Designing a minibinder against a DUF3168 domain-containing protein

The target, a DUF3168 domain-containing protein from Methylobacteriaceae: MIPELALRDGVMELLRASPEVAALVQDKVFDGVPSDDDAAELPWIAMGPIRSQPVDAGEAYGWIVTLKVFAESADFDRTPAWTIARAAIAAVAKVQLPDGDVFLDELKINGAGDVIDPGAIKTVWFDVACLMAAG

The starting binder, a 93-residue minibinder: NKEERREIRRLLLRVQYWFALYVQNNDEDAYESAKEKAKEFVEEAKKNGIDLEKALEYFDSFRDAYGDDWDDFLEDLEWDDEEFGEFLRRRRR

Co-folded model of the target and the binder:
Amino acid sequence: MIPELALRDGVMELLRASPEVAALVQDKVFDGVPSDDDAAELPWIAMGPIRSQPVDAGEAYGWIVTLKVFAESADFDRTPAWTIARAAIAAVAKVQLPDGDVFLDELKINGAGDVIDPGAIKTVWFDVACLMAAG
Amino acid sequence: NKEERREIRRLLLRVQYWFALYVQNNDEDAYESAKEKAKEFVEEAKKNGIDLEKALEYFDSFRDAYGDDWDDFLEDLEWDDEEFGEFLRRRRR
């Protein structure tokens, strides 16, 4: 199991399973920005960068894994993007990963913010930070 | 007991997790969570007869990464827990 990707997959599964998220973005939950071939229209949720920091305590070890998630909308104000982000945060706060060699030990929504320009596209990000433990 | 040692070591992973979040974001709630997990570690170590000096050596790589911030955290924890504080003062001598 790849801990960084297991977090991504678990987050995407919960986002896709959330009725509140589906009401806002339907099935538009992507890993990265959708290609032009996908012909996807905003709004959507996209998985962003992953950071990973190893930690250990003898035979017990793991990773602090942070996944950035983006909520994006085609709007002149930021309320729709924040609405999507809050629904997404609520959905991913419930993430559970299957038992295995690596498991989710701790989780925190470790911040959120917006990226604003004067155009019609608004982006809100939030960070999911987890202790992925093994051993 | 191998299982018990592994569970106690996982508490140390949790201390490291919350402390790292504090350092990254200056998050006071994460700092308090790190202290709470450290106190749980001390309690479980005593319950299982684990040598606290030996167990704290597992923080060596973490101490290298965080230096003064980690030392300040341990010093603050000393003030919150008399037995842990006495152990830490002895170790630093």

The site lies mainly on the target's strands. It includes hydrophobic Val55, Ile64 and Leu131, charged Asp105, Glu106 and Lys108, and a turn running from Ala57 to Ala60. The binder's first helix lies across this surface, with its third helix alongside.

All structures and outcomes here come from computation, and no affinity has been measured. Each mutant carries substitutions in the binder and is compared with the reference, the best design so far.

1. Problem: What does Leu13→Ile + Trp18→Asp do? Solution: The predicted loss is large, and no reliable pose emerges. In the reference, Leu13 nestles among target Val55, Ala60, Tyr61 and Leu131, while Trp18 covers target Glu106 and Lys108. Isoleucine's branching may fit poorly, or aspartate may supply too little surface; the pair cannot separate these possibilities.

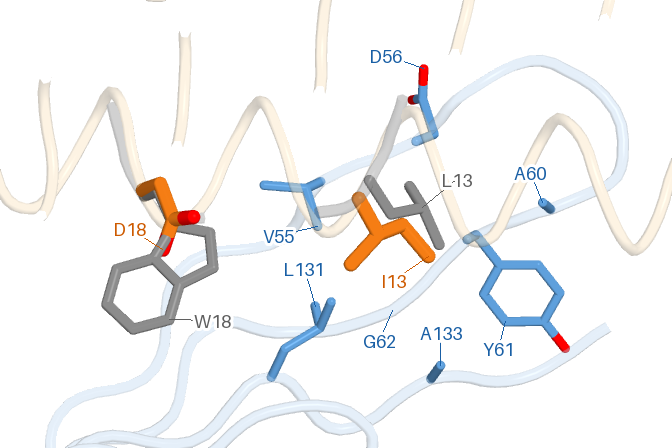
Leu13→Ile + Trp18→Asp overlaid on the reference pose near target Val55, Tyr61 and Leu131, with old side chains gray, new ones orange and target residues blue. The close-ups each come from a single predicted structure, whose polar contacts are dashed; some don't hold up in repeat predictions, and the text doesn't count them.

2. Problem: How does Leu21→Tyr fare? Solution: Predicted affinity is far lower. Leu21 rests against target Lys108, but the mutant cannot be placed with confidence. The spot may suit a compact aliphatic side chain better than a ring.

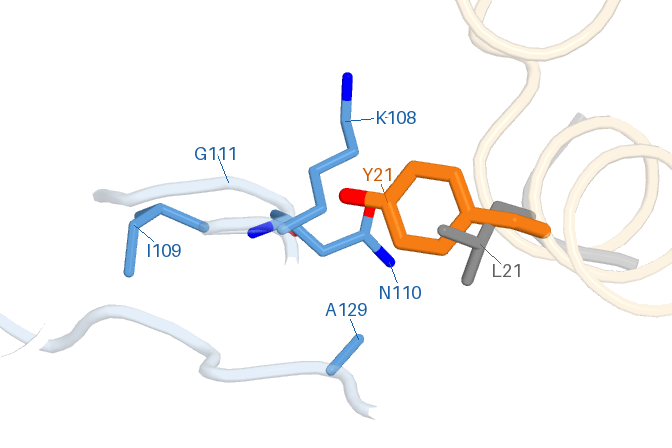
Leu21→Tyr overlaid on the reference pose near target Lys108 and Asn110.

3. Problem: What follows from Tyr17→Phe? Solution: It is expected to help, and becomes the reference. Removing the hydroxyl costs hydrogen bonds to the backbone of target Lys108 and Ala129. The ring keeps its contacts with target Ile64, Glu106 and Ala129 through Leu131, and now also presses against Leu107 and Lys108. Close nonpolar packing seems to be worth more here than those bonds.

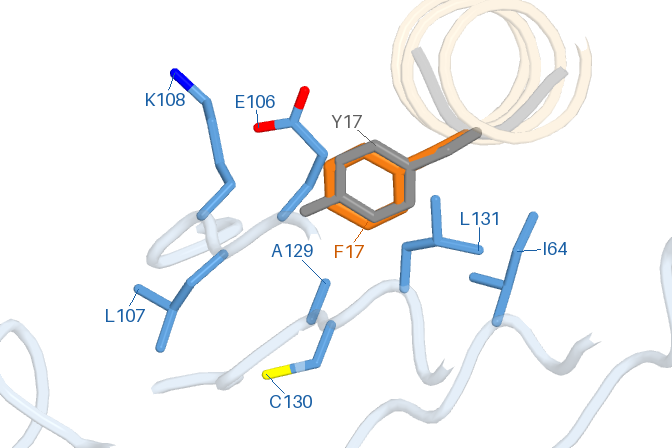
Tyr17→Phe among target Ile64, Leu107, Lys108 and Leu131.

4. Problem: What is the effect of Ala65→Lys, in the third helix? Solution: This is a predicted gain and is carried forward. Alanine makes no lasting contact, whereas lysine reaches far enough to hydrogen-bond to the backbone of target Pro54, plausibly adding an anchor beside the main helix.

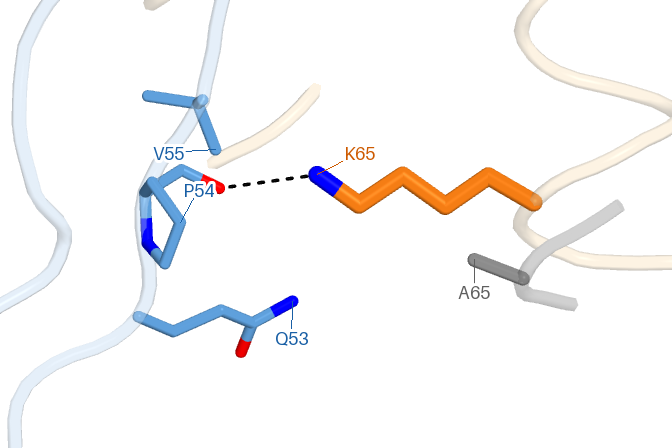
Ala65→Lys beside target Gln53, Pro54 and Val55.

5. Problem: Does Arg6→Lys matter? Solution: Predicted affinity is about the same, so the reference stays. Arginine's contact with target Ala60 gives way to a hydrogen bond with the backbone of target Gly135, apparently an even trade between two long, positive side chains.

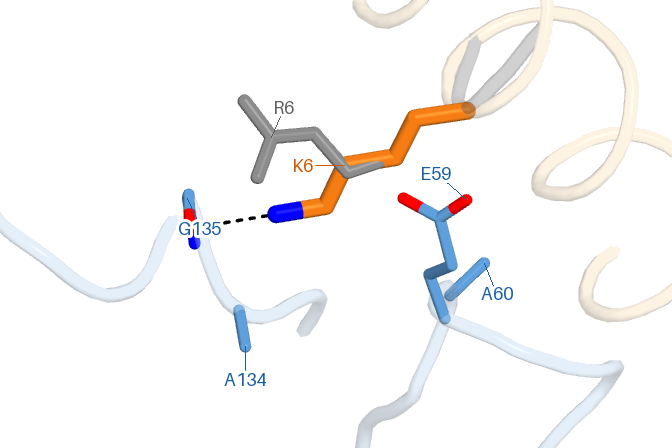
Arg6→Lys near target Ala60 and Gly135.

6. Problem: What happens with Gln24→Glu? Solution: The model sees little difference, and the substitution is not kept. Glutamine only grazes target Gln53 and Asn110, while glutamate forms a salt bridge with target Arg51. Such a pair may barely repay the cost of shedding water.

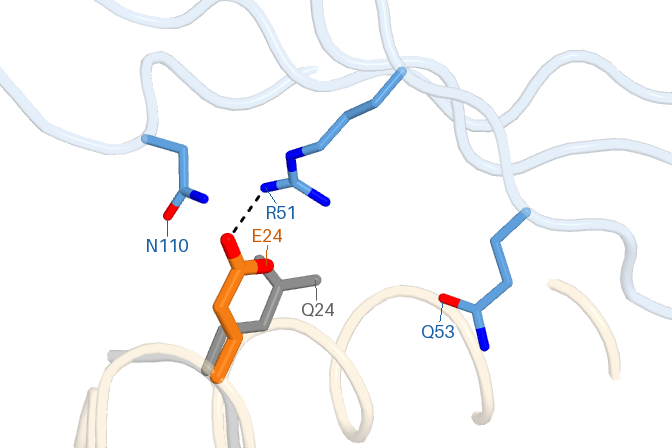
Gln24→Glu near target Arg51, Gln53 and Asn110.

7. Problem: How does Tyr58→His compare? Solution: The mutant is much less likely to bind, by the model. Tyrosine lies against target Ala57 and Gly58; histidine merely brushes target Glu59, and the binder docks differently. The shorter side chain may be unable to support the turn.

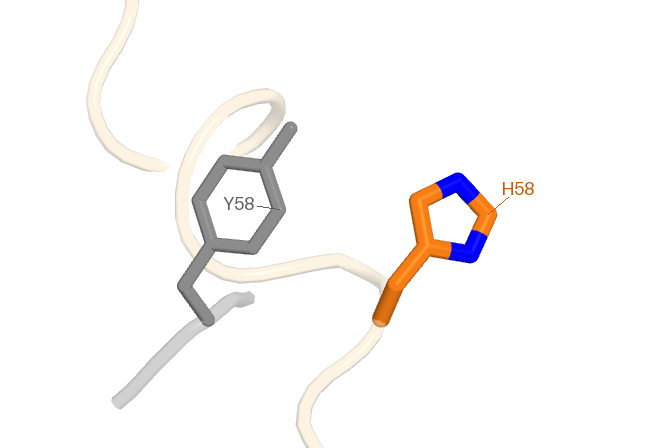
Tyr58→His with the old binder overlaid on the new pose and no target residue close enough to show.

8. Problem: What comes of Ser61→Asp? Solution: It is expected to hurt badly, and the pose changes. Neither side chain holds a contact with the target, so contacts do not explain the result.

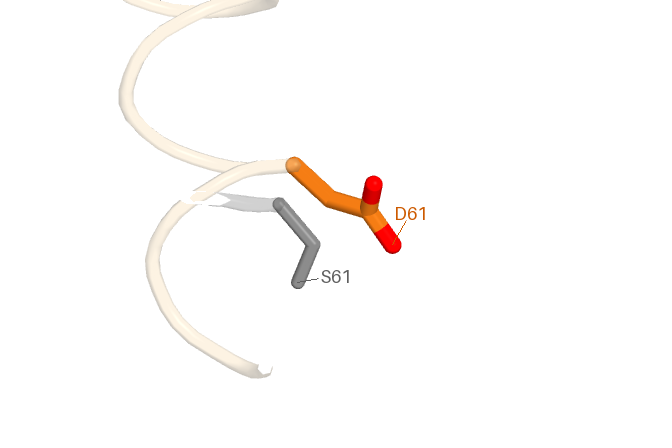
Ser61→Asp with the old binder overlaid on the new pose and no target residue in range.

9. Problem: What does Leu21→His + Lys65→Ile do? Solution: A large loss is predicted. Histidine still meets target Lys108 and adds Asn110, but isoleucine cannot make lysine's bond to target Pro54. Binder Gln16 and Trp18 also lose their hydrogen bonds to target Asp56 and Glu106. Either substitution could be responsible.

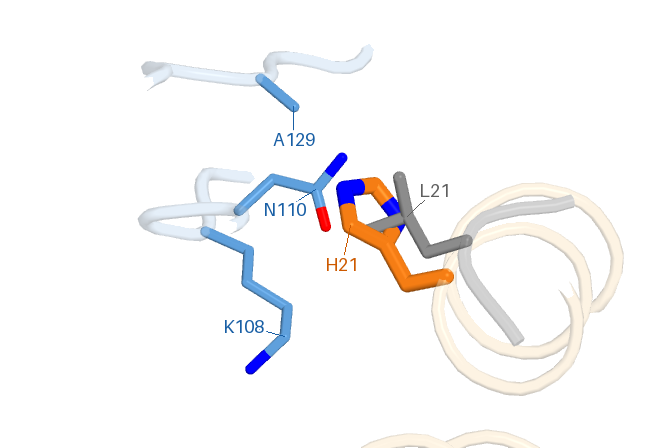
Leu21→His beside target Lys108, Asn110 and Ala129.

10. Problem: How does Lys2→Leu + Arg9→Ala + Phe17→Met + Tyr58→Phe fare? Solution: Predicted affinity falls sharply, with a different pose. Binder positions 9 and 58 let go of target Ala57, and position 2 loses its faint touch on target Glu59. Methionine sits toward target Val55, Ala60 and Tyr61, away from the ring's place by Ile64. No single substitution can be blamed.

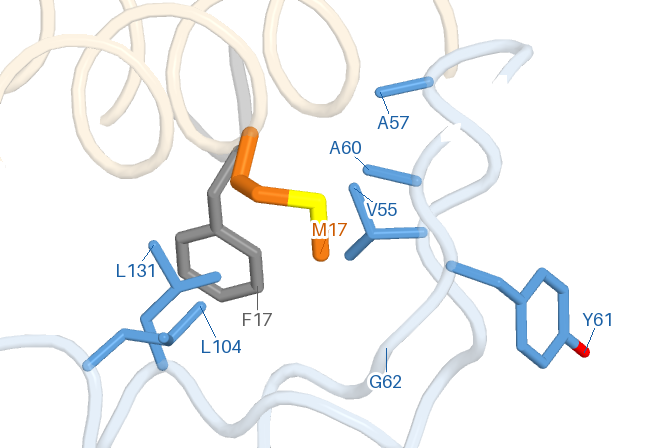
Phe17→Met near target Val55, Tyr61 and Leu131, with the old binder overlaid on the new pose.

11. Problem: What follows from Arg9→Asn + Phe62→Tyr? Solution: Predicted affinity is higher, making this the reference. Asparagine keeps arginine's contact with target Ala57 and adds hydrogen bonds to that residue's backbone and to target Glu59. Phenylalanine scarcely reaches target Asp56, but tyrosine's hydroxyl bonds to its backbone. The exposed turn appears to welcome hydrogen-bond partners, though the credit belongs to the pair.

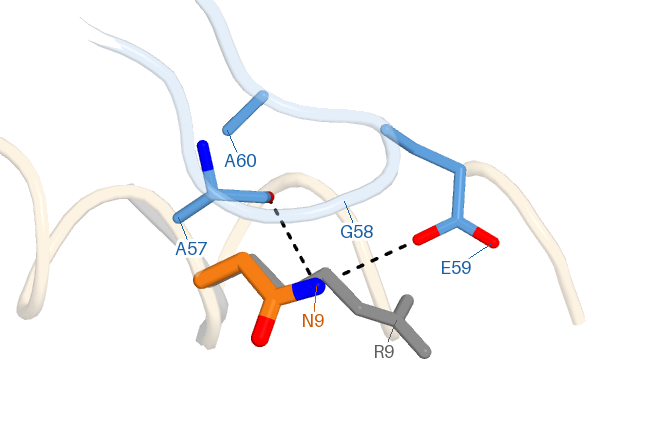
Arg9→Asn at the target turn from Ala57 to Ala60.

12. Problem: What about Lys2→His + Asn9→Met + Leu13→Trp + Asn25→Tyr? Solution: Binding is far less likely, by the model, which finds no dependable pose. In the reference, Lys2 touches target Glu59, Asn9 bonds to the turn and Asn25 bonds to target Asn110. Methionine cannot replace asparagine's bonds, and tryptophan may overfill Leu13's niche, but the cause is not isolated.

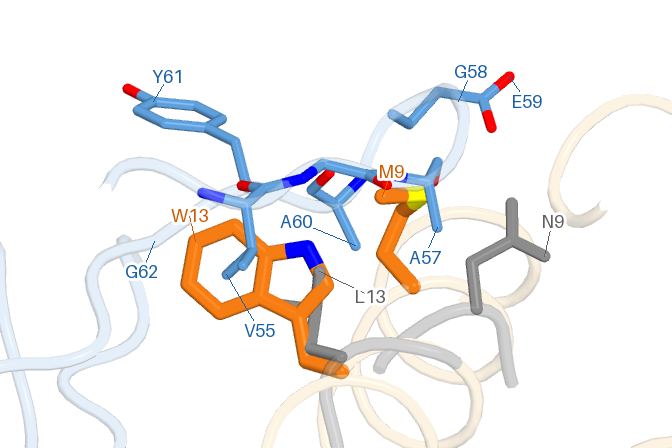
Leu13→Trp + Asn9→Met overlaid on the reference pose along target Val55 to Gly62.

13. Problem: What is the effect of Phe41→Tyr + Glu43→Arg + Tyr58→Arg + Asp71→Ser? Solution: Together they give a predicted gain, and all are carried forward. Only position 58 contacts the target, where arginine keeps Ala57 but gives up Gly58. An aromatic ring is thus not essential there. The set makes the binder more positive, which may suit the acidic site, but contacts alone do not explain the gain.

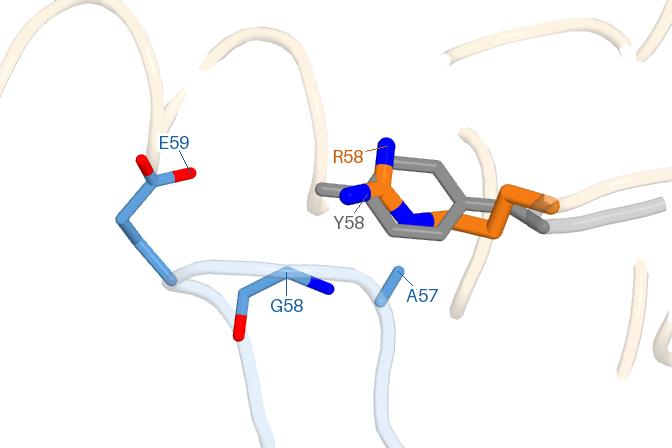
Tyr58→Arg beside target Ala57, Gly58 and Glu59.

14. Problem: What does Arg14→Glu do? Solution: It is expected to hurt severely. Arginine lies along target Asp105, Glu106 and Leu131, forming a salt bridge with Asp105. Glutamate retains the Leu131 contact but brings a negative charge close to Asp105, probably turning attraction into repulsion.

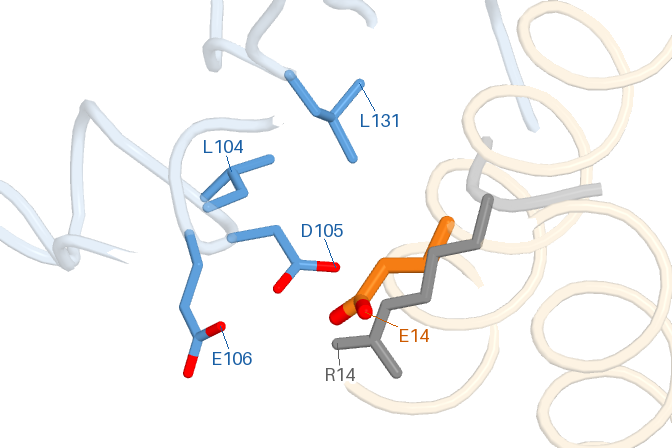
Arg14→Glu near target Asp105, Glu106 and Leu131.

15. Problem: How does Gln16→Glu compare? Solution: Predicted affinity is lower. Both side chains touch target Val55, but glutamate lacks an amide to donate a hydrogen bond, and the link to the backbone of target Asp56 disappears. Binder Asn9, Tyr62 and Lys65 lose their bonds to the target backbone too, suggesting that these contacts support one another.

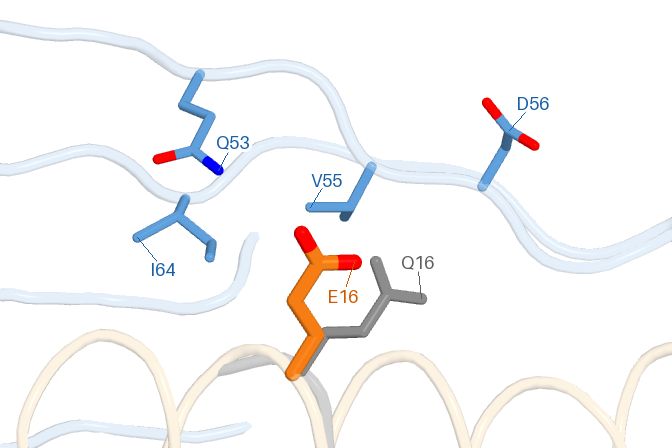
Gln16→Glu near target Val55 and Asp56.

16. Problem: Does Arg93→Gln matter? Solution: The prediction is essentially unchanged, and the reference stands. This is the binder's last residue, and it has no stable target contact in either form.

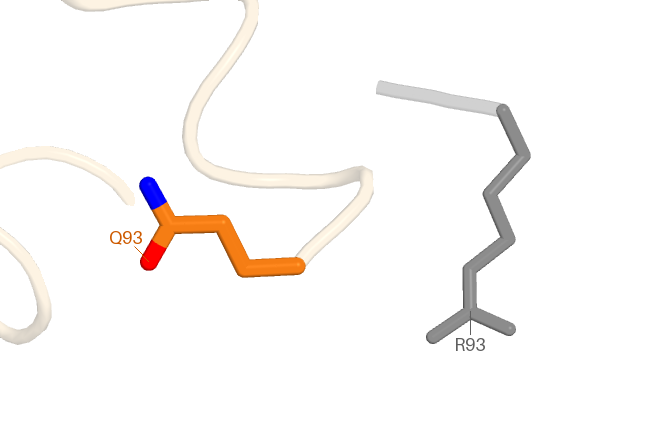
Arg93→Gln with the old binder overlaid on the new pose and no target residue nearby.

17. Problem: What comes of Asn9→Lys + Phe17→Tyr + Tyr62→Phe + Gly85→Lys? Solution: The result is a large predicted loss. Lysine 9 forms a salt bridge with target Glu59 but abandons Ala57, and Phe62 cannot bond to target Asp56. Tyr17 regains its backbone bonds while packing less widely, and position 85 stays out of contact. Three earlier substitutions are undone or replaced together, so their shares are unknown.

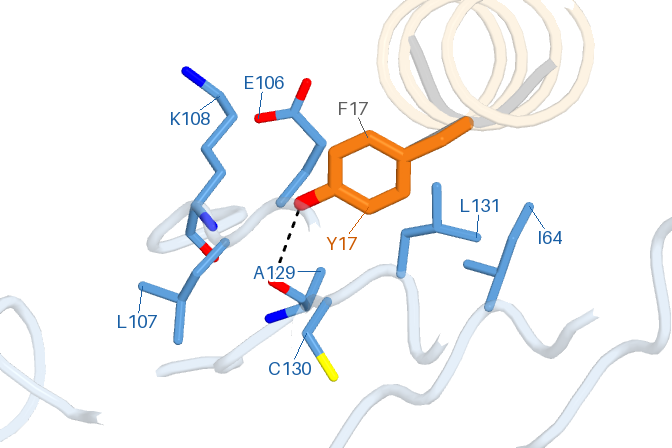
Phe17→Tyr among target Ile64, Lys108, Ala129 and Leu131.

The best design overall is mutant 13, which also inherits Tyr17→Phe, Ala65→Lys and Arg9→Asn + Phe62→Tyr. Its modelled interface is confident, and its predicted affinity is far above that of the start.

Its sequence: NKEERREINRLLLRVQFWFALYVQNNDEDAYESAKEKAKEYVREAKKNGIDLEKALERFDSYRDKYGDDWSDFLEDLEWDDEEFGEFLRRRRR

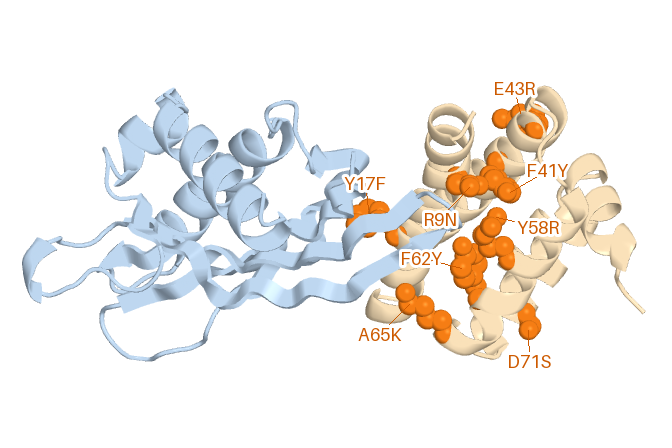
The final complex, with the target pale blue, the binder pale orange and side chains that differ from the start as orange spheres.

The predictions favor a nonpolar center on the binder's first helix, with Phe17 against target Ile64 and Leu131, and Leu21 against target Lys108. Leu13 and Trp18 complete this surface, although they were changed only in combinations. Beside it, binder position 14 favors a positive side chain facing target Asp105.

Along the target's Pro54 to Glu59 edge, the predictions favor hydrogen-bond donors that reach the backbone: binder Gln16, Lys65, and Asn9 together with Tyr62. Binder position 58 accepts tyrosine or arginine against target Ala57, while positions 6, 24 and 93 tolerate the substitutions tried.

The predictions argue against acidic residues at binder positions 14, 16 and 61, tyrosine at 21 and histidine at 58. They also caution against judging a substitution by its polar bonds alone: a new salt bridge can add nothing, and giving up a hydroxyl can help.